Client: A leucine on an exposed loop of my target, ribosome maturation factor RimM, meets two helices of my 71-residue minibinder.

The target is: MTDMFFKVGKILKPHGLKGNLKVHLYDKDRENQIPEFFFINGEKIFVENFGRIGSNFVIKFKGVDNRTDAEKLKDLYLEVEEKDLVKLKDNQYHSHKIVGSKIISKDGKEIGKVVNIIFLENGDVLEVDIKGKKETILFKKDFFSKIDPDSKILQLKYEEEFYAF

The starting binder is: GPNRPTAFEIAKAELVRIVVNRESPEVENAKSAEELKKALEKALGKDLISKLTDEEYEKLFNTKKYLKEIQ

Predicted structure:
Amino acid sequence: MTDMFFKVGKILKPHGLKGNLKVHLYDKDRENQIPEFFFINGEKIFVENFGRIGSNFVIKFKGVDNRTDAEKLKDLYLEVEEKDLVKLKDNQYHSHKIVGSKIISKDGKEIGKVVNIIFLENGDVLEVDIKGKKETILFKKDFFSKIDPDSKILQLKYEEEFYAF
Amino acid sequence: GPNRPTAFEIAKAELVRIVVNRESPEVENAKSAEELKKALEKALGKDLISKLTDEEYEKLFNTKKYLKEIQ
């Protein structure tokens, strides 16, 4: 896979009998989350229609017209080119830029890594591996002295006890 | 003021950990905010959970449902 394609969501399952698909998009509150097309398995597939259902979307793709065709797309990733990533506001981050980040202690020691980010209404949460244990950290800007998505570094502002490890 | 997380923020982070890591069947299978409250009291202690409002219990229950959906 080249660096020009970015995973932005996952097809969860067929929705109904007419080819619609339930889709989870990773980045919350993105303007233009639903572009004209996605890449699926390296091929362009055009969006015909979409709607929001809870925290997910239901998307109809051109040429996917029944449940049998929709089943073929289950569990596949939706990708876009870098130019089609939505522009983020301050304090917003693409999940692919945060996942895999090193977690650096206040004192500059590498203590873990980000395994996943979960976007929630009342504030996001990082799933992390800290010293071999699965933990969670509130993803609040004030809790980090450095958030560097390009170099994949998150540095904690406070001692580890603050984060309840 | 101090930058300490609120009781709700702590409970939410702990709820995410519990659900994602499948640490508590009672939390995972709770069918109401009341059932979730009891499950979280067992998992996290009554002192933390007693600080939450009824509205916050509902928010945690909605968060749990969302986590199960995207899992």
């Amino acid at each position: 896979m080249t660096d020009m394609f970015f995973k932005v969501g996952k097809i969860l399952k067929p929705h109904g009998l007419k080819g619609n698909l339930k889709v989870h998009l990773y980045d919350k509150d993105r303007e233009n989350q639903i572009p004209e097309f996605f890449f699926i398995n390296g091929e362009k597939i055009f969006v015909e229609n979409f709607g929001r259902i809870g925290s997910n979307f239901v998307i109809k793709f051109k040429g996917v017209d029944n449940r049998t065709d929709a089943e073929k797309l289950k569990d596949l990733y939706l990708e876009v080119e870098e130019k089609d990533l939505v522009k983020l506001k301050d304090n917003q981050y693409h999940s692919h830029k945060i996942v895999g980040s090193k977690i650096i202690s206040k004192d500059g020691k590498e203590i873990g890594k980000v395994v996943n980010i979960i976007f929630l209404e009342n504030g996001d949460v990082l799933e992390v591996d800290i010293k071999g244990k699965k933990e969670t950290i509130l993803f609040k800007k004030d809790f980090f002295s450095k958030i560097d998505p390009d170099s994949k570094i998150l540095q904690l502002k406070y001692e580890e006890e603050f984060y309840a490890f | 003021g101090p930058n300490r997380p609120t009781a709700f923020e702590i409970a939410k982070a702990e709820l995410v950990r519990i659900v994602v890591n499948r640490e508590s069947p009672e939390v995972e299978n709770a069918k109401s905010a009341e059932e979730l409250k009891k499950a979280l009291e067992k998992a996290l202690g009554k002192d933390l959970i007693s600080k939450l409002t009824d509205e916050e219990y509902e928010k945690l229950f909605n968060t749990k449902k969302y986590l199960k959906e995207i899992q």

Consultant: That is the target's Leu120. Binder helix 1 lies against its loop and the nearby strands, the opening loop reaches target Phe143, Tyr158 and Phe162, and helix 5 spans target Leu120 and His24. Every structure and binding verdict here comes from computation, not measurement.

Client: Is Ile70Asn a help, a hindrance, or neither?

Consultant: Neither, by prediction. This helix 5 isoleucine rests against target His24, and asparagine keeps that contact while adding a hydrogen bond. The bond brings no evident gain, so the starting design remains the baseline.

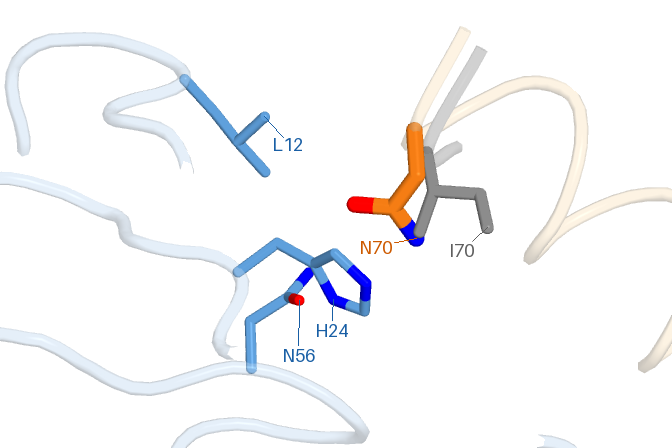
Ile70Asn, with the old side chain gray, the new one orange, and target Leu12, His24 and Asn56 blue. Here and below, any dashes link polar atoms that lie close in one sampled model; the description keeps to bonds found in a majority of the models.

Client: Should the Val20Ile variant bind worse than the baseline?

Consultant: No, it is predicted to bind about the same. On helix 1, valine touches target Glu127, and the longer isoleucine also reaches Ile118. That extra contact seems to count for little, and Val20 stays.

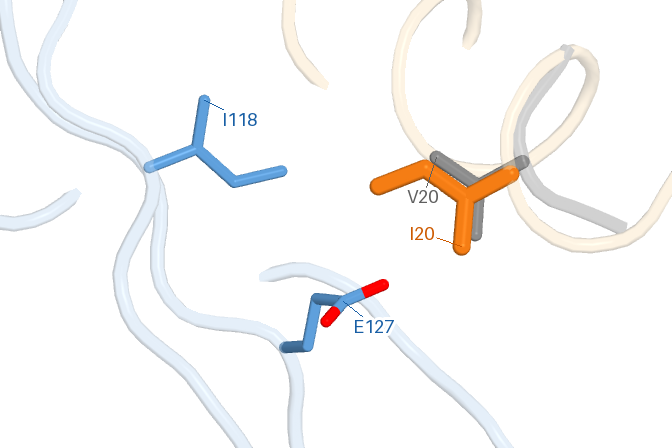
Val20Ile beside target Ile118 and Glu127.

Client: Is Ile70Glu expected to increase affinity?

Consultant: No, a decrease is expected. Isoleucine lies against target His24, but the glutamate variant cannot be placed reliably, so its contacts offer no explanation. Since asparagine is tolerated, the trouble may be charge more than polarity. Ile70 stays.

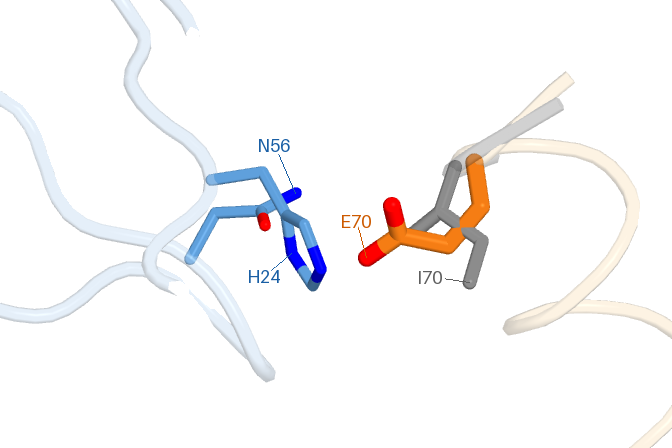
Ile70Glu laid onto the earlier pose, near target His24 and Asn56.

Client: What's the verdict on Arg17Pro?

Consultant: Unfavourable, with weaker predicted binding. Arg17 leans on target Thr136, and the variant's position is uncertain. Proline lacks the backbone hydrogen a helix uses for bonding, so it plausibly distorts helix 1. The baseline stands.

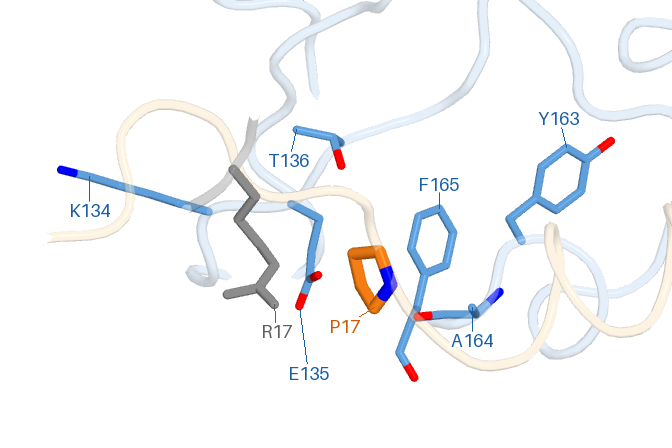
Arg17Pro laid onto the earlier pose, near target Lys134, Glu135 and Thr136.

Client: What would you expect Ala13Val to do to binding?

Consultant: Probably strengthen it, the prediction says. This helix 1 alanine touches target Leu138 and makes a backbone hydrogen bond to Thr136. Valine fits against Thr136, Ile137 and Leu138, its two extra methyl groups presumably filling space along the strand. Val13 joins the baseline.

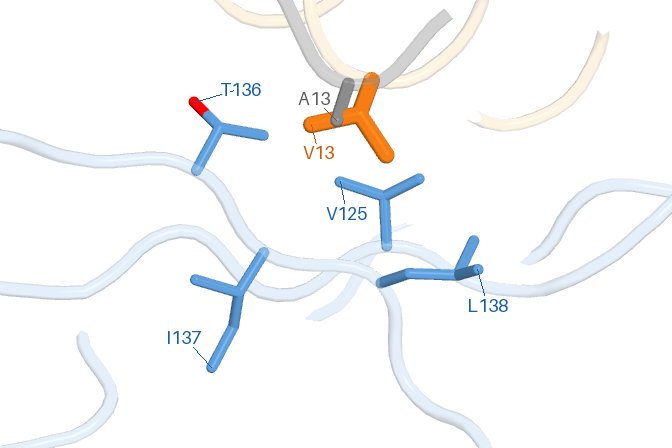
Ala13Val among target Val125, Thr136, Ile137 and Leu138.

Client: Relative to that baseline, is the Arg4Pro variant tighter or looser?

Consultant: Looser, as modelled. In the opening loop, arginine and proline both merely graze target Phe162, so the contacts don't explain the drop. Arg4 stays.

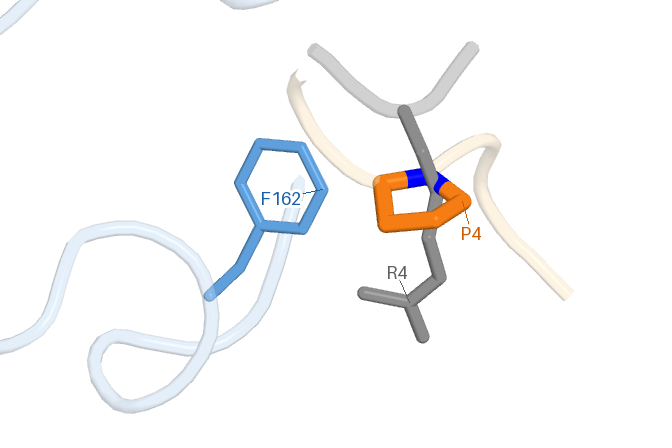
Arg4Pro beside target Phe162.

Client: Would Lys12Tyr help, hinder, or do neither?

Consultant: It is predicted to help. On helix 1, lysine touches target Leu120 and hydrogen-bonds to the backbone of Asn122 and Gly123. Tyrosine keeps the Gly123 bond and nestles against Leu120, Asn122, Gly123, Val125 and Leu138. A broad ring with a polar tip seems well suited to hydrophobic side chains bordered by exposed backbone. Elsewhere, binder Lys59 gains contact with target Asn122, while binder Thr63 leaves Leu120. Tyr12 is carried forward with Val13.

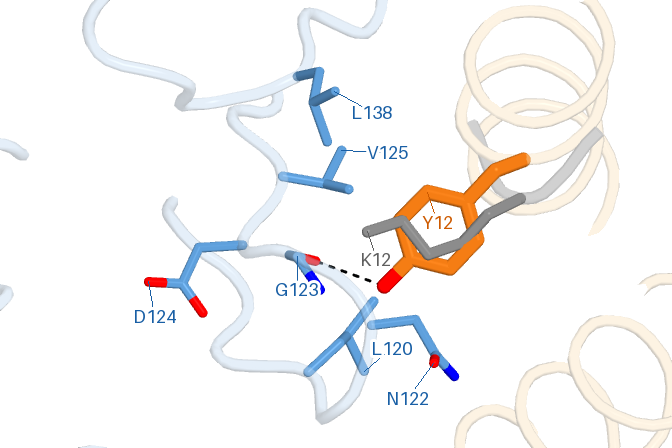
Lys12Tyr among target Leu120, Asn122, Gly123, Val125 and Leu138.

Client: With Tyr12 present, should Arg4Pro bind worse than the baseline?

Consultant: No, about the same in this prediction. Either residue still only brushes target Phe162, though binder Pro2 now meets target Tyr158. The effect may depend on the surrounding sequence, but neither setting shows a benefit, so Arg4 remains.

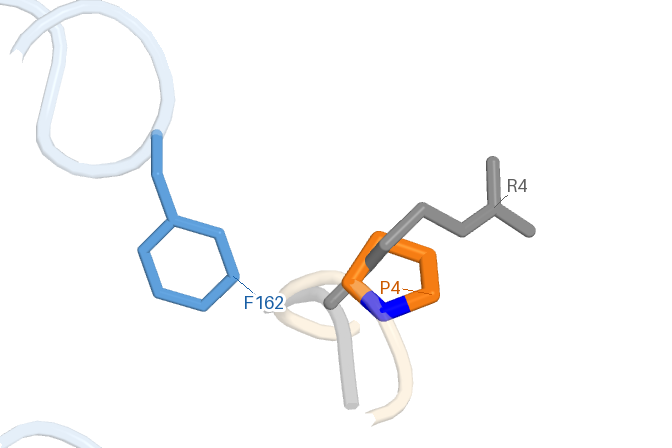
Arg4Pro with target Phe162.

Client: Is Lys59Asn expected to raise affinity?

Consultant: No, no difference is expected. Both side chains reach from helix 5 to target Asn122, suggesting that this contact doesn't need a positive charge. The baseline keeps Lys59.

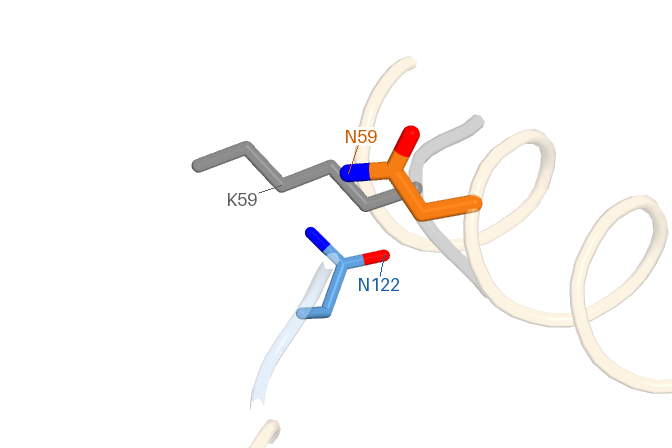
Lys59Asn beside target Asn122.

Client: And the verdict on Glu69Leu?

Consultant: Favourable: predicted binding improves. This helix 5 glutamate forms a salt bridge with target Lys22 in the starting design, but in the baseline it only skims target Leu12, Lys22, Ser55 and Asn56. Leucine makes no consistent contact, so the contacts don't account for the gain. Shedding a poorly paired charge is one possibility. Leu69 enters the baseline.

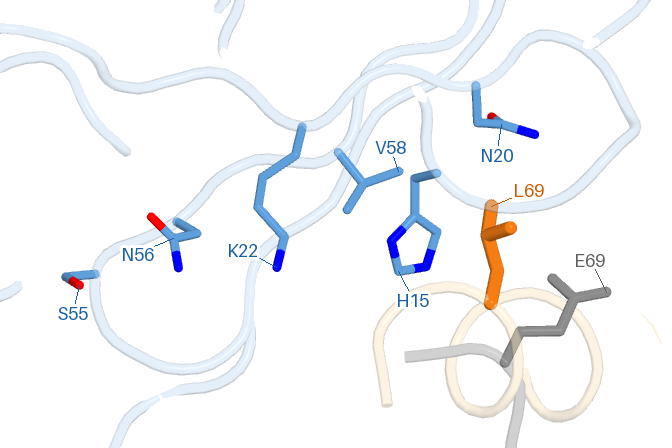
Glu69Leu with target Lys22, Ser55, Asn56 and their neighbours.

Client: What would Asn3Met do to binding strength, if anything?

Consultant: Probably nothing, going by the prediction. In the opening loop, asparagine lies against target Tyr158 and hydrogen-bonds to it, whereas methionine hardly reaches Tyr158 or Phe162. That bond appears dispensable, but with nothing gained, Asn3 stays.

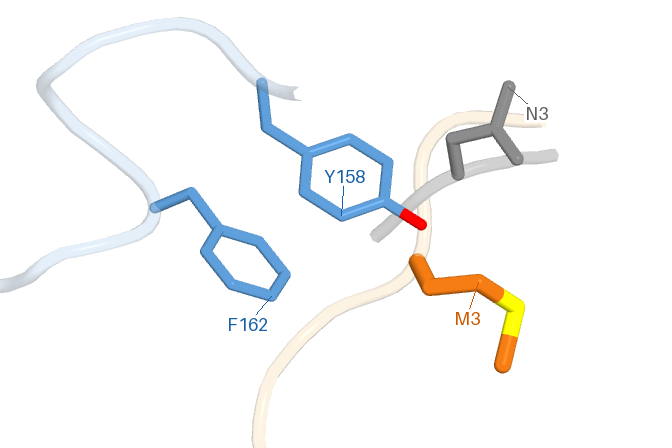
Asn3Met near target Tyr158 and Phe162.

Client: Is the Tyr12Met variant tighter or looser than the baseline?

Consultant: Far looser, as computed. Methionine still touches target Asn122 and Gly123, but loses Leu120, Val125, Leu138 and the hydrogen bond. The binder shifts, bringing its Arg4 to target Phe162, its Val13 to Leu138, and its Glu55 into a hydrogen bond with His24. These apparently cannot replace the ring's contacts, and Tyr12 stays.

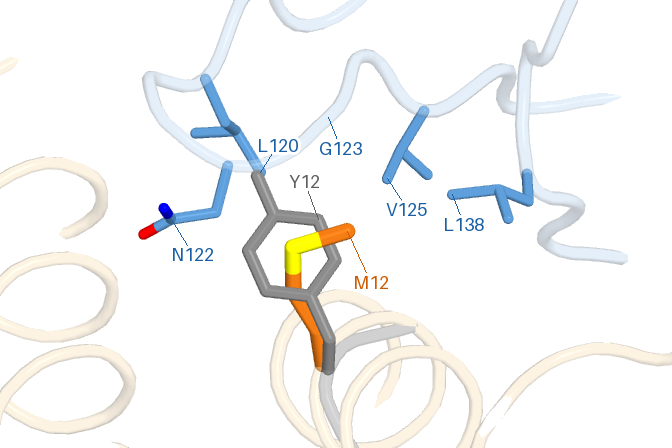
Tyr12Met, with the old binder laid onto the new pose, near target Leu120, Asn122 and Gly123.

Client: Is Tyr12Leu a help, a hindrance, or neither?

Consultant: A large hindrance, by prediction. Of tyrosine's target partners, leucine keeps only Gly123, without the hydrogen bond. The binder moves, with its Val13 meeting target Leu138 and its Thr63 meeting Leu120. Being hydrophobic seems insufficient here, so the baseline holds.

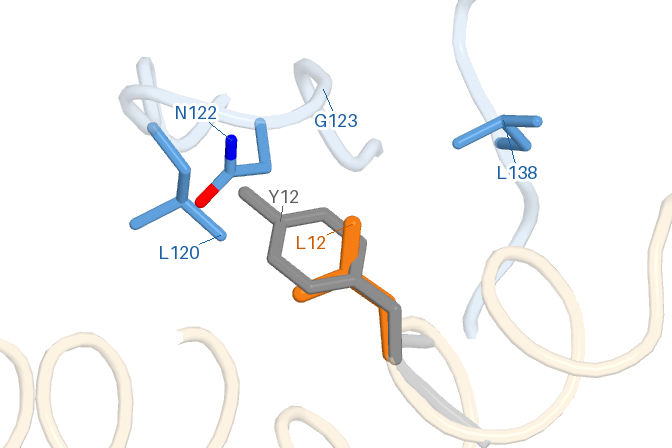
Tyr12Leu, with the old binder laid onto the new pose, near target Leu120, Gly123 and Leu138.

Client: Should the Tyr12Thr variant bind worse than the baseline?

Consultant: Yes, far worse in the model. Tyrosine's contacts dwindle to a faint touch on target Leu120. Threonine has a hydroxyl too, but is probably too short to place it similarly. The binder resettles, its Val13 touching target Leu138 and its Asn21 and Thr63 hydrogen-bonding to target Lys134 and Asn122, respectively. The change is dropped.

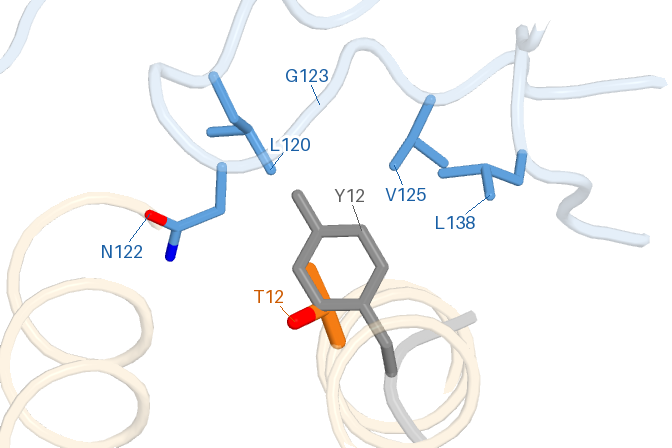
Tyr12Thr with target Leu120, Asn122, Gly123, Val125 and Leu138.

Client: Is Arg17Gly expected to increase affinity?

Consultant: No, it is expected to fall. Glycine nearly loses arginine's contact with target Thr136. As the binder repositions, its Pro5 leaves target Phe143, its Asn21 hydrogen-bonds to Lys134, and its Glu55 bonds to His24 and touches Tyr26. Glycine and proline both form helices poorly and lack arginine's reach, so either shortcoming could explain both results. Arg17 stays.

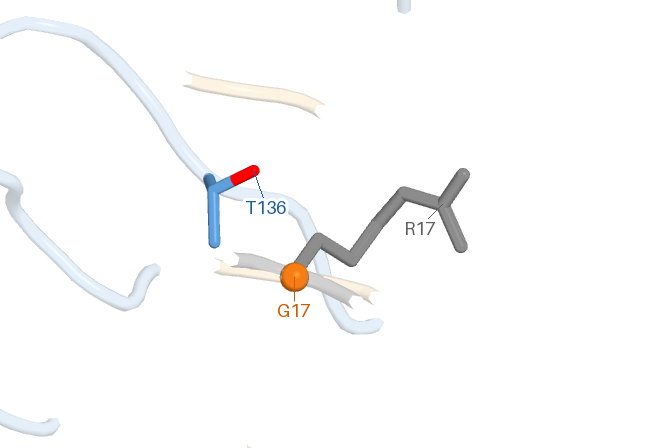
Arg17Gly, with the old binder laid onto the new pose, beside target Thr136.

Client: What's your verdict on Leu69Phe?

Consultant: Neutral, with predicted binding unchanged. Neither residue holds a lasting contact with the target. That fits the idea that losing glutamate matters more than the shape of its replacement. Leu69 stays.

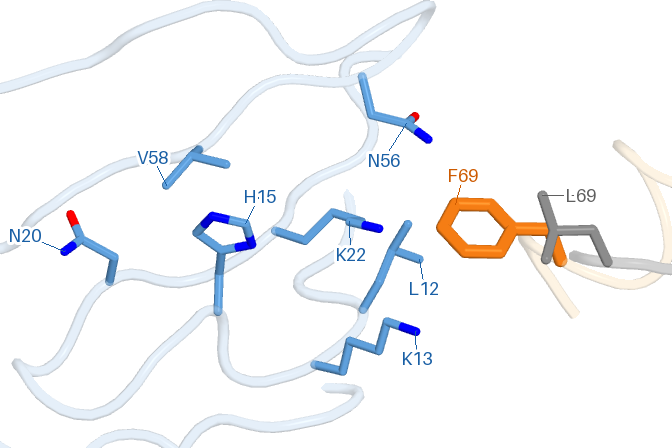
Leu69Phe with target His15, Lys22, Asn56 and their neighbours.

Client: What would you expect from Tyr12Gln?

Consultant: Much weaker predicted binding. Glutamine keeps the contact with target Leu120 and the hydrogen bond to Gly123, but loses the rest of tyrosine's packing. Binder Pro2, Val13 and Thr63 gain contact with target Tyr158, Leu138 and Leu120, respectively, while binder Asn3 and Lys59 no longer rest against Tyr158 and Asn122. The hydrogen bond seems insufficient without the ring, and Tyr12 stays.

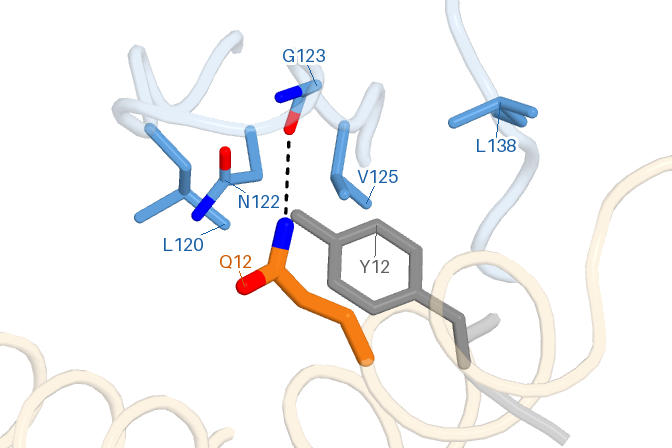
Tyr12Gln among target Leu120, Asn122, Gly123, Val125 and Leu138.

Client: Which design comes out best overall?

Consultant: Lys12Tyr + Ala13Val + Glu69Leu, which is predicted to bind far better than the start, with a confidently modelled interface.

Its sequence is: GPNRPTAFEIAYVELVRIVVNRESPEVENAKSAEELKKALEKALGKDLISKLTDEEYEKLFNTKKYLKLIQ

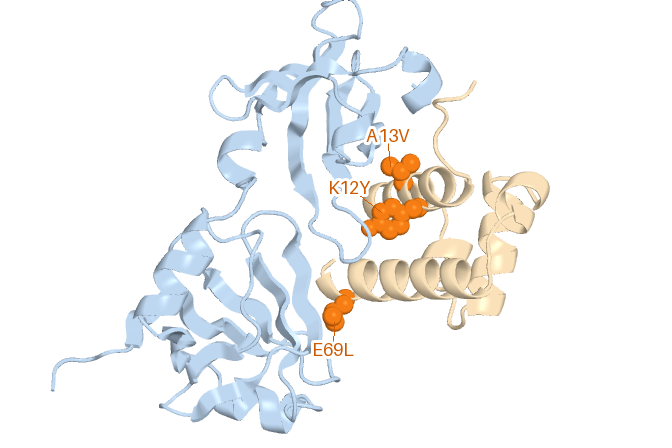
The whole final complex, with the target pale blue, the binder pale orange, and the side chains of Lys12Tyr + Ala13Val + Glu69Leu as orange spheres.

Client: So what does this target want from a binder?

Consultant: The predictions favour an interface carried by helix 1. Position 12 does best with tyrosine, which spans target Leu120, Val125 and Leu138 while bonding to the Gly123 backbone. Position 13 prefers the branched, hydrophobic valine to alanine, against target Thr136 and Ile137. Binder Arg17 also rests on Thr136, and binder Glu9 forms a salt bridge with target Lys140.

Around that core, binder Pro5 meets target Phe143 and Phe162, and binder Tyr66 and Leu67 cover target Leu120, although no variant tests these residues or Glu9. Binder position 69 favours leucine or phenylalanine over glutamate, despite lacking a firm contact. Positions 3, 20 and 59 tolerate the changes tried.

The predictions argue against glutamate at 70 and proline or glycine at 17, and find no benefit in proline at 4. Above all, they disfavour trading Tyr12 for methionine, leucine, threonine or glutamine, none of which reproduces its combination of broad packing and hydrogen bonding.